# Shaping a nanobody for a bacterial thermonuclease

The target is a thermonuclease family protein from the Brucella/Ochrobactrum group, possibly a single domain of it. Its binding site combines helices, strands and loops, offering both hydrophobic side chains and exposed backbone.

Target sequence: MARVIDGDTISIRQQRVRIAAIDACEKKQSGLLHGETWPCGLVARSYLRKMIDGKHVSCRIVDVDRYNRSVGQCFLENKDIGLAMVRAGQAEAMLRYLPRNHGIDIADYGYAENEARERLLGIWAADVESPPLYNHIGIVE

Starting nanobody: QLQLVESGGGLVQAGGSMRLSCAASRNILGLVMGWHRQAPGKQRELVAKIASSKTYYADSVKGRFTISRDNTKNTVYLQMNSLKVEDTAVYYCAADNLWTFDEYWGQGTQVTVSS

Predicted complex (target, then binder):
């Protein structure tokens, strides 16, 4: 049974898995929607929870990061959870750091992100600093 | 319990203009507002969307339709110019809550464009 930690991290049988190929708002990250604070990190977490919390999720591990955290492509039945997050505008596609033989069909991620952006879904409806930029300038908690 | 009520539909000749209104029963500040349409025998399609200062338009209506909102009146508008027979459809107002993911829909208003 899966437990959601944040918008791109889950726990399966007490093992944390970073969802490959995506970058969601950090847990404490916020943006602005119509001048009001919109907690994009908590919203992304809530969206992933509604999708998968307490359900059977299987992950194919594609990498291990420098902190020994598993990085994987995760599925609810036959549906790619990371792709679903990107399609809903709850995460950006992050394809740059994938290992060489990752086995993920990355073309779908690009198309999903462009559609979400154009249709103003999730983070694209708000003024949010890009998750990579947010992480880069050290405003992460 | 957000209620959306569309108005302004009806019959119009091709080349004409029409303005649809969508009155919301509550404050719309935290909502992403939009218009969809469903032509006979076709799937419902997104026509226009407005969130904060950002707008989206389907390619089929760009340059002809304009979405706007008046937050003080809790109302969203769709100005439709240079109407074509292909614009004939039931037009639905929609709202998305980005905190809860709840979706709200109006009852629809018929727009008929005659040649």
């Amino acid at each position: 049974m899966a437990r959601v930690i944040d918008g791109d991290t889950i726990s399966i049988r007490q093992q944390r898995v970073r969802i490959a190929a995506i970058d969601a708002c950090e847990k404490k990250q916020s943006g602005l929607l119509h001048g009001e604070t919109w907690p994009c990190g908590l919203v992304a977490r809530s969206y992933l929870r509604k999708m998968i919390d307490g359900k059977h999720v299987s992950c194919r591990i594609v990498d291990v990061d420098r902190y020994n955290r598993s990085v994987g492509q995760c599925f609810l039945e036959n549906k790619d959870i990371g792709l679903a997050m990107v399609r809903a505008g709850q995460a950006e596609a992050m394809l740059r750091y994938l290992p060489r033989n990752h086995g993920i069909d990355i073309a779908d991620y690009g198309y999903a992100e462009n559609e979400a952006r154009e249709r103003l879904l999730g983070i694209w409806a708000a003024d949010v600093e890009s998750p990579p930029l947010y992480n880069h300038i050290g405003i992460v908690e | 319990q957000l209620q959306l009520v569309e108005s302004g539909g009806g019959l119009v000749q091709a080349g004409g203009s029409m303005r649809l209104s969508c009155a919301a029963s509550r404050n719309i500040l935290g909502l992403v507002m939009g218009w969809h349409r469903q032509a006979p025998g076709k799937q419902r399609e997104l026509v226009a969307k407005i969130a904060s200062s950002k707008t989206y338009y389907a390619d089929s209506v760009k340059g002809r339709f304009t979405i706007s909102r008046d937050n003080t009146k809790n109302t969203v508008y769709l100005q439709m110019n240079s109407l074509k027979v292909e614009d004939t459809a039931v037009y639905y107002c929609a709202a998305d809550n980005l905190w809860t993911f709840d979706e709200y829909w109006g009852q629809g208003t018929q727009v008929t464009v005659s040649s």

Numbering is sequential along each chain and follows no antibody scheme. The structures here are computed, so read every effect on binding as a prediction rather than a measurement. Replacements are always in the binder, and each mutant is compared with its parent, the best design so far.

## The surface around target H34 and A125

Q: V32 in CDR1 only grazes target A125. What does V32L do?

A: The mutant is far less likely to bind, by the model. No reliable pose emerges, perhaps because leucine needs more room than this position offers.

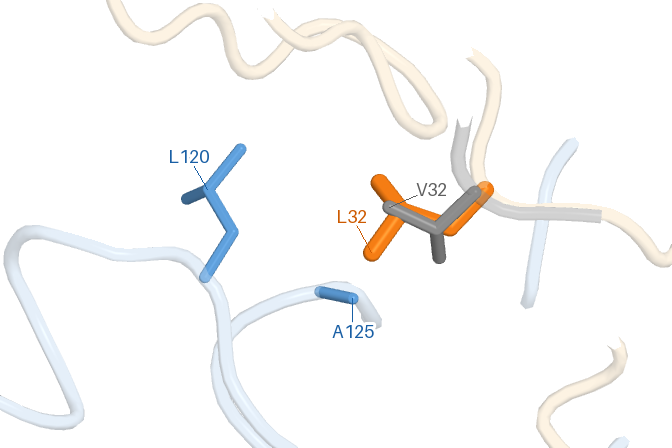
V32L near target L120 and A125, with the old side chain gray, the new one orange and target residues blue. Dashes in these pictures mark polar contacts in a single prediction; the text goes by what most predictions agree on, which may be fewer bonds.

Q: S52 in CDR2 hydrogen-bonds to the backbone of target H34. How does S52N fare?

A: The model finds it far more likely to bind, and it becomes the parent. Asparagine hydrogen-bonds to target D127 and the backbone of L32, H34 and A125, and rests against L33. Its longer amide probably ties these segments together, outweighing a lost contact between binder Y56 and target L120.

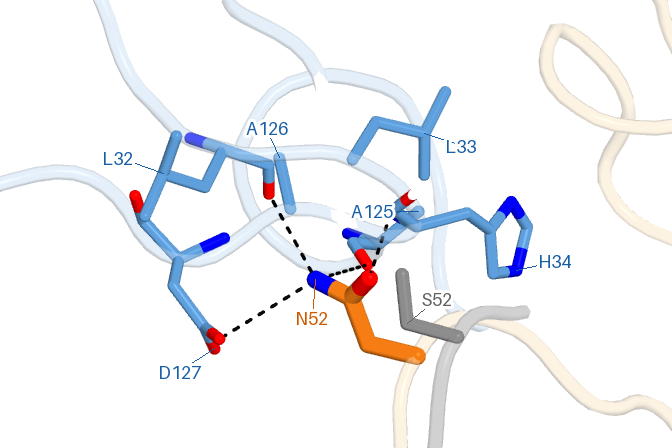
S52N among target L32, L33, H34, A125 and D127.

Q: L98 in CDR3 nestles among target L33, W38, G122 and A125, and its backbone hydrogen-bonds to W38. What comes of L98F?

A: Binding is predicted to be much less likely. The nanobody has no convincing placement, suggesting that a rigid ring fits this hydrophobic patch poorly.

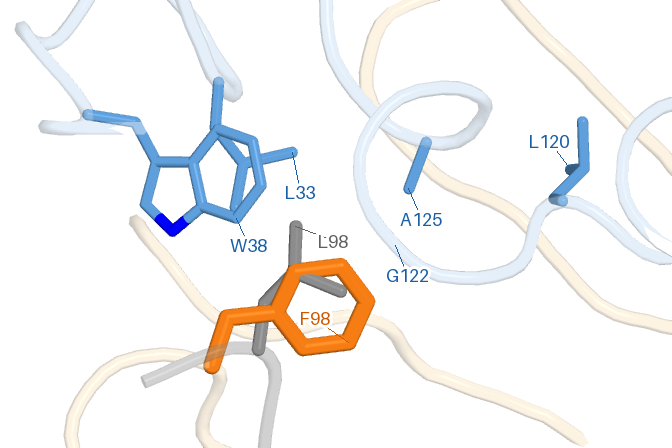
L98F with target L33, W38, G122 and A125.

Q: Binder N52 links target H34 and D127, while L98 lies against target L33, W38, G122 and A125. What about N52D with L98V?

A: This pair is far less likely to bind in the model. Aspartate keeps its bonds to target H34 but brings a negative charge near D127, and valine no longer reaches G122 or A125. Either change could be responsible.

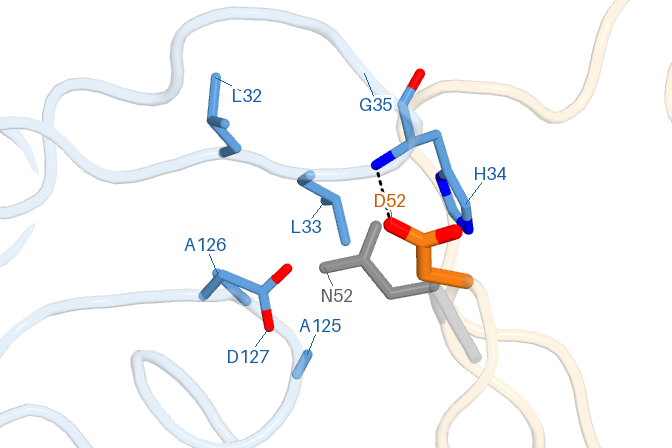
N52D beside target L32, H34, A125 and D127.

Q: L31 in CDR1 makes only glancing contact with target H34. Does L31I matter?

A: By the model, binding is about as likely as before, and the parent stays. Isoleucine skims target L33 and H34, and binder Y56 regains target L120. Exchanging similar side chains at the rim probably changes little.

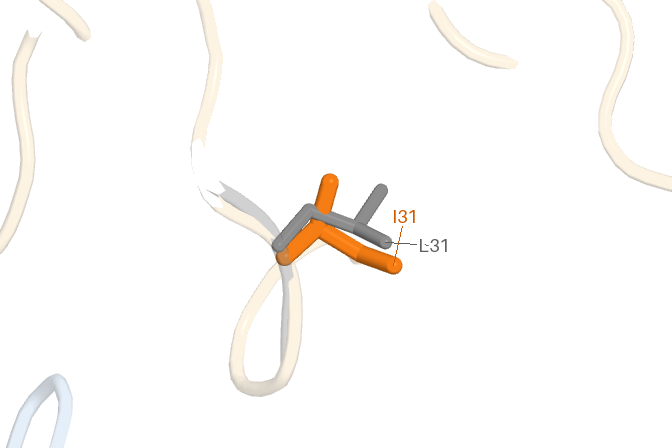
L31I, with no target residue close enough to be drawn.

Q: What happens when L31T, at that rim by target H34, accompanies L98W, in the patch around target L33 and W38?

A: The predicted chance of binding falls sharply, and no dependable pose is found. Tryptophan may crowd the patch, as phenylalanine seems to, though its effect cannot be separated from threonine's.

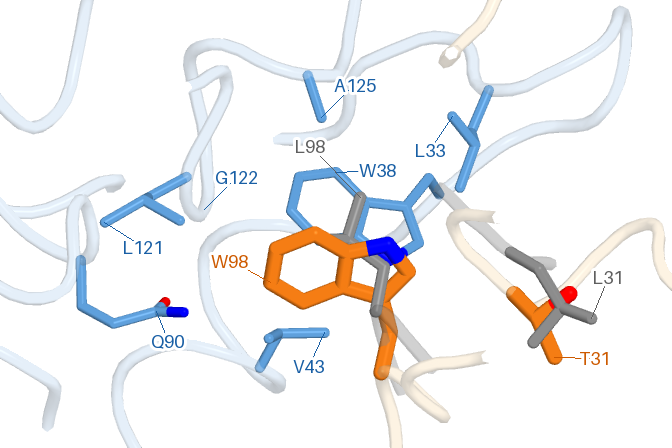
L98W and L31T, with target L33, W38, V43, G122 and A125.

Q: Binder N52 bonds to target D127 and the backbone of L32, H34 and A125. What follows from N52G?

A: The model makes this mutant much less likely to bind. Glycine merely brushes target H34, and binder L98 loses its backbone bond to target W38. Removing the amide's hydrogen bonds is the likely cost, perhaps along with a looser loop.

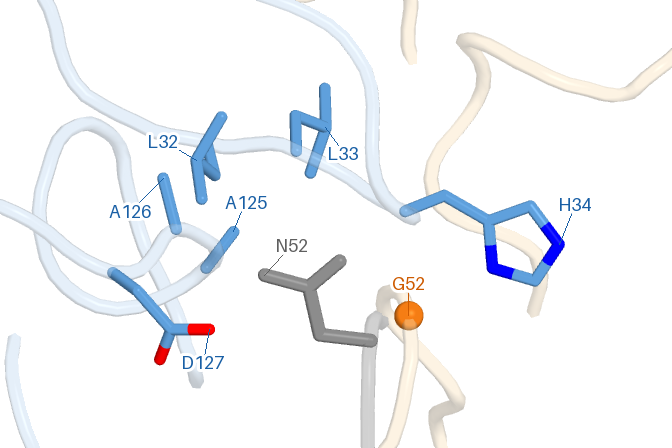
N52G facing target L32, H34, A125 and D127.

## Along the target's L32 to P39 stretch

Q: L29 in CDR1 leans on target E36 and makes a backbone hydrogen bond to H34. How does L29E compare?

A: It is far less likely to bind, by the model. The backbone bond survives, but glutamate sits close to target E36. Repulsion probably outweighs the packing gained by binder N52 on target H34 and binder Y56 on target L120.

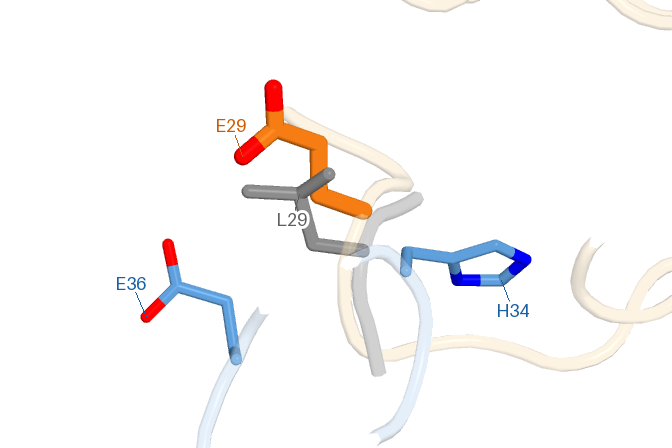
L29E next to target H34 and E36.

Q: A51 in CDR2 sits against target A125. What is the effect of A51M?

A: Binding becomes much less likely in the model, which cannot place the nanobody with confidence. Methionine may be too long for a close approach that suits a methyl group.

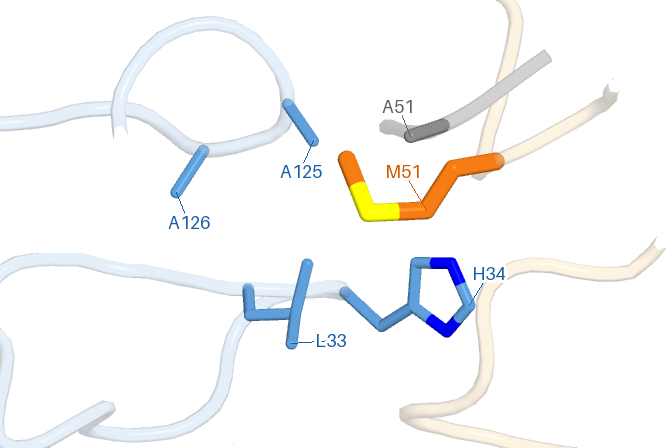
A51M with target L33, H34, A125 and A126.

Q: W99 in CDR3 lies against target W38 and P39. Where does W99P lead?

A: The prediction is a mutant far less likely to bind, with no settled pose. Proline restricts the backbone and removes its amide hydrogen, which may distort the loop beside binder L98.

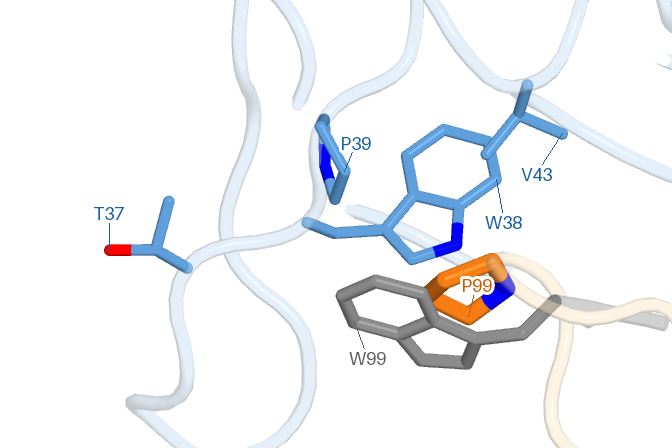
W99P near target T37, W38, P39 and V43.

Q: Binder L31 is still just within reach of target H34. What does L31N bring?

A: This mutant is more likely to bind, by the model, and is carried forward. Asparagine also barely meets target H34, although binder L29 now packs against that histidine. A small shift in CDR1 is possible, but position 31's own contacts do not explain the gain.

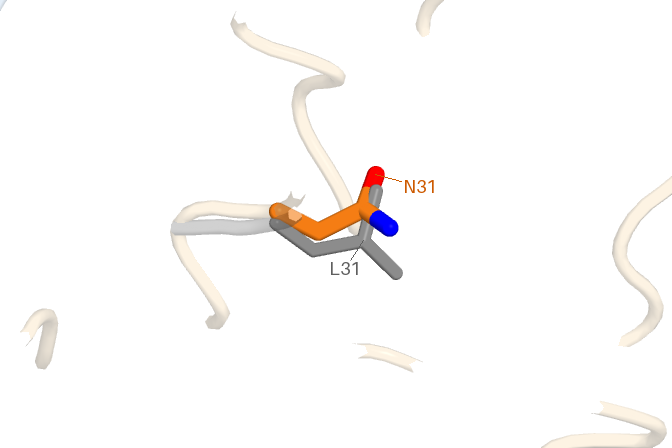
L31N, with no target residue near enough to show.

Q: Binder A51 touches target A125, and N52 bonds to the target backbone at L32, H34 and A125. How do A51L and N52R do together?

A: They leave the nanobody far less likely to bind, according to the model. No trustworthy pose appears. Both side chains grow, so crowding is plausible from either.

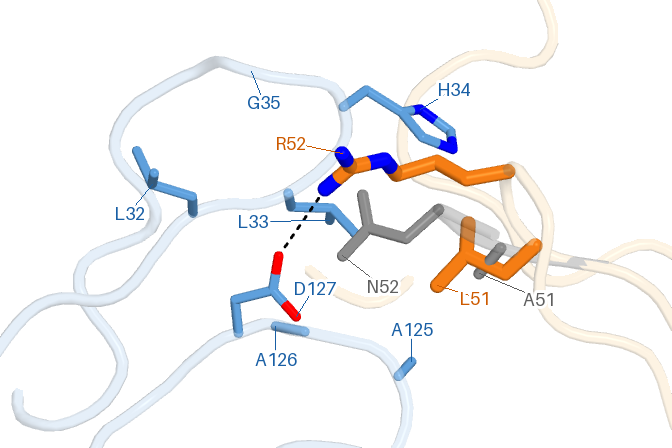
N52R and A51L among target L32, H34, A125 and D127.

Q: Binder N52 holds that same target backbone, while W99 covers target W38 and P39. What about N52S with W99L?

A: The model rates binding as less likely. Serine keeps bonds to target H34 and A125 but loses L32, and leucine touches only P39. Binder L29 also stops packing against target H34, as does binder L98 against target G122. Either replacement may loosen the fit.

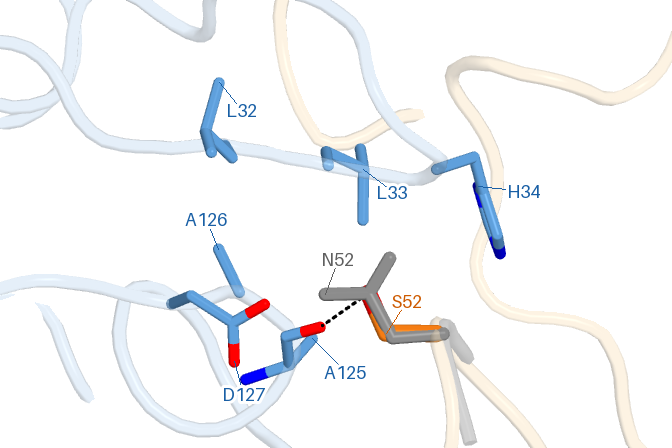
N52S with target L32, L33, H34 and A125.

Q: T55 in CDR2 grazes target L120, and binder W99 still rests on target W38 and P39. What do T55V and W99T do?

A: Together they make binding more likely in the model, giving a new parent. T99 hydrogen-bonds to target W38 and packs against V43, while V55 remains peripheral. Binder Y56 picks up target L120, and binder L98 picks up target A125. A small polar residue may let CDR3 settle closer, but the credit belongs to the pair.

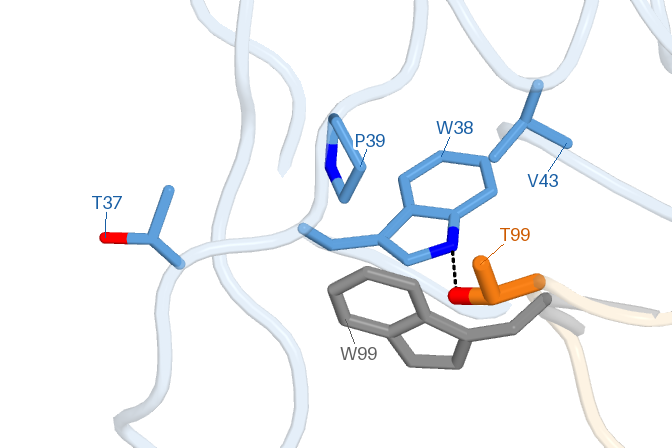
W99T beside target T37, W38, P39 and V43.

## The target's helices and neighboring loops

Q: K54 in CDR2 lies along target L120, bonds to the backbone of W124 and A126, and forms a salt bridge with D127. How does K54W turn out?

A: By the model, it is much less likely to bind. Tryptophan keeps only the contact with target L120. The likely loss is lysine's charged tip, which suits both backbone carbonyls and an aspartate.

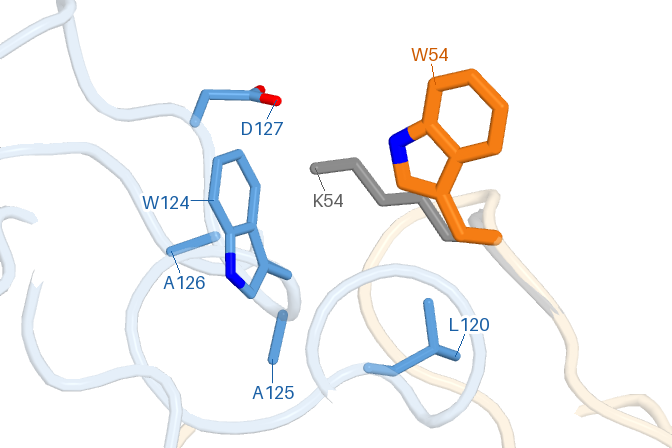
K54W with target L120, W124, A126 and D127.

Q: K49 in CDR2 bonds to the backbone of target R119, and F101 in CDR3 sits on target V43, S46, Y47 and K50. What results from K49W with F101Y?

A: The modeled likelihood of binding drops steeply, and the pose becomes uncertain. Tryptophan may forfeit lysine's bond, or tyrosine's hydroxyl may fit poorly against the helix. This mutant cannot distinguish the two.

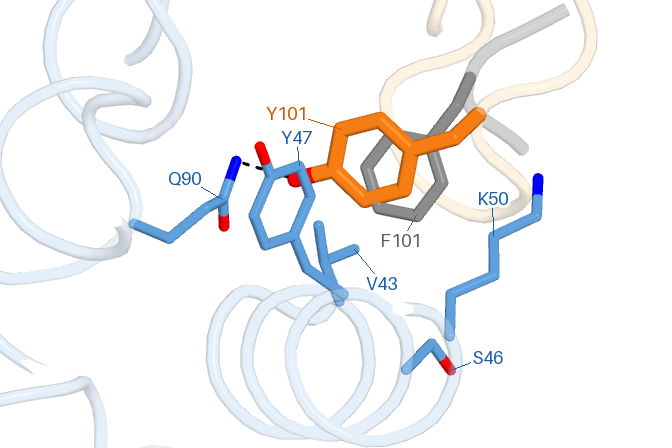
F101Y against target V43, S46, Y47, K50 and Q90.

Q: Binder N52 bonds to target L32, H34 and D127, while T99 engages target W38 and V43. What happens with N52S and T99Y?

A: The pair is predicted to be less likely to bind. Serine bonds only to target H34, and tyrosine lies on W38 and P39 without threonine's hydrogen bond. The earlier S52N result suggests that serine contributes, though tyrosine may too.

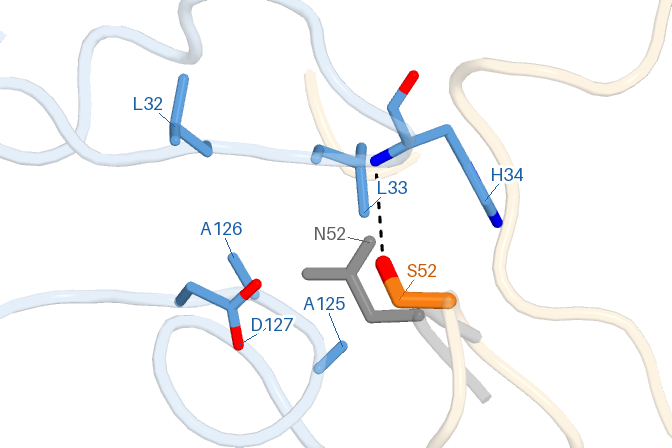
N52S near target L32, H34, A125 and D127.

Q: I28 in CDR1 brushes target H34. Y56 in CDR2 spans target E118, R119 and L120 and hydrogen-bonds to R119. How do I28L and Y56R fare?

A: This mutant is less likely to bind, by the model. Leucine stays marginal. Arginine forms a salt bridge with target E118 and bonds to the backbone of R117, while binder K49 gains target L120. Losing tyrosine's hold on target R119 may outweigh these additions, but neither replacement is tested alone.

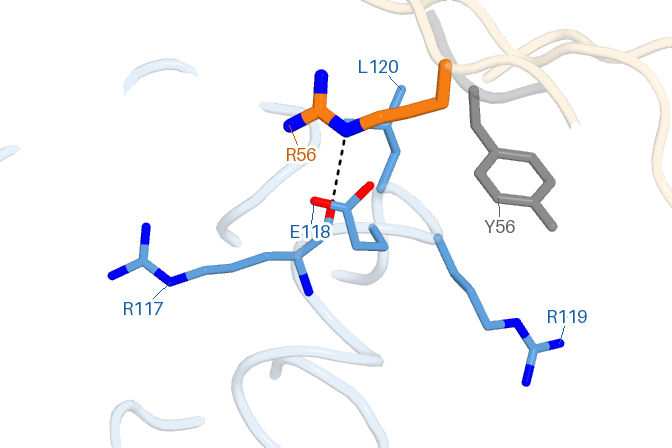
Y56R alongside target R117, E118, R119 and L120.

## The whole interface

The best design carries L31N, S52N, T55V and W99T. By the model, it is far more likely to bind than the starting nanobody, and its interface is predicted with confidence.

Final nanobody: QLQLVESGGGLVQAGGSMRLSCAASRNILGNVMGWHRQAPGKQRELVAKIANSKVYYADSVKGRFTISRDNTKNTVYLQMNSLKVEDTAVYYCAADNLTTFDEYWGQGTQVTVSS

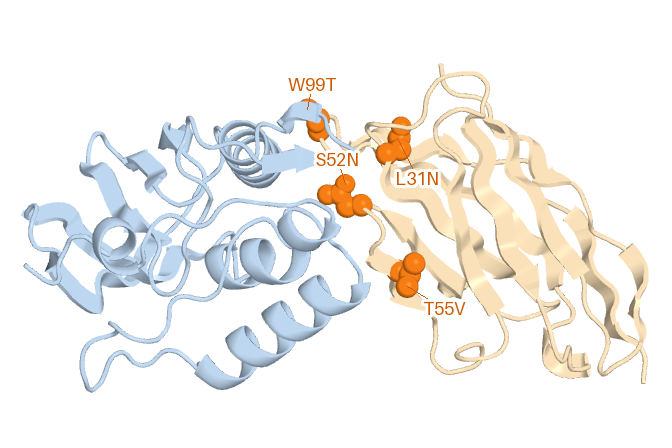
The final complex, with the target pale blue, the binder pale orange and side chains that differ from the start as orange spheres.

In CDR2, the predictions favor polar side chains that reach the target's exposed backbone. An amide at 52 links target L32, H34 and D127, and lysine at 54 pairs with target D127 while bonding to W124 and A126. Position 51 does better small. Binder K49 and Y56 hold the region around target R119, though the case for keeping them rests on paired replacements.

In CDR3, the predictions favor leucine at 98 against target L33 and W38. Paired replacements also point to a small polar threonine at 99 and phenylalanine at 101, on the target helix from V43 to K50. In CDR1, they favor leucine at 29, asparagine at 31 and a compact valine at 32. Binder framework residue R69 also bonds to target H34, but is untested.

The changes to avoid, by the model, are extra bulk at binder positions 32, 51 and 98, glycine at 52, tryptophan at 54, proline at 99, and negative charge beside target E36 or, less certainly, D127.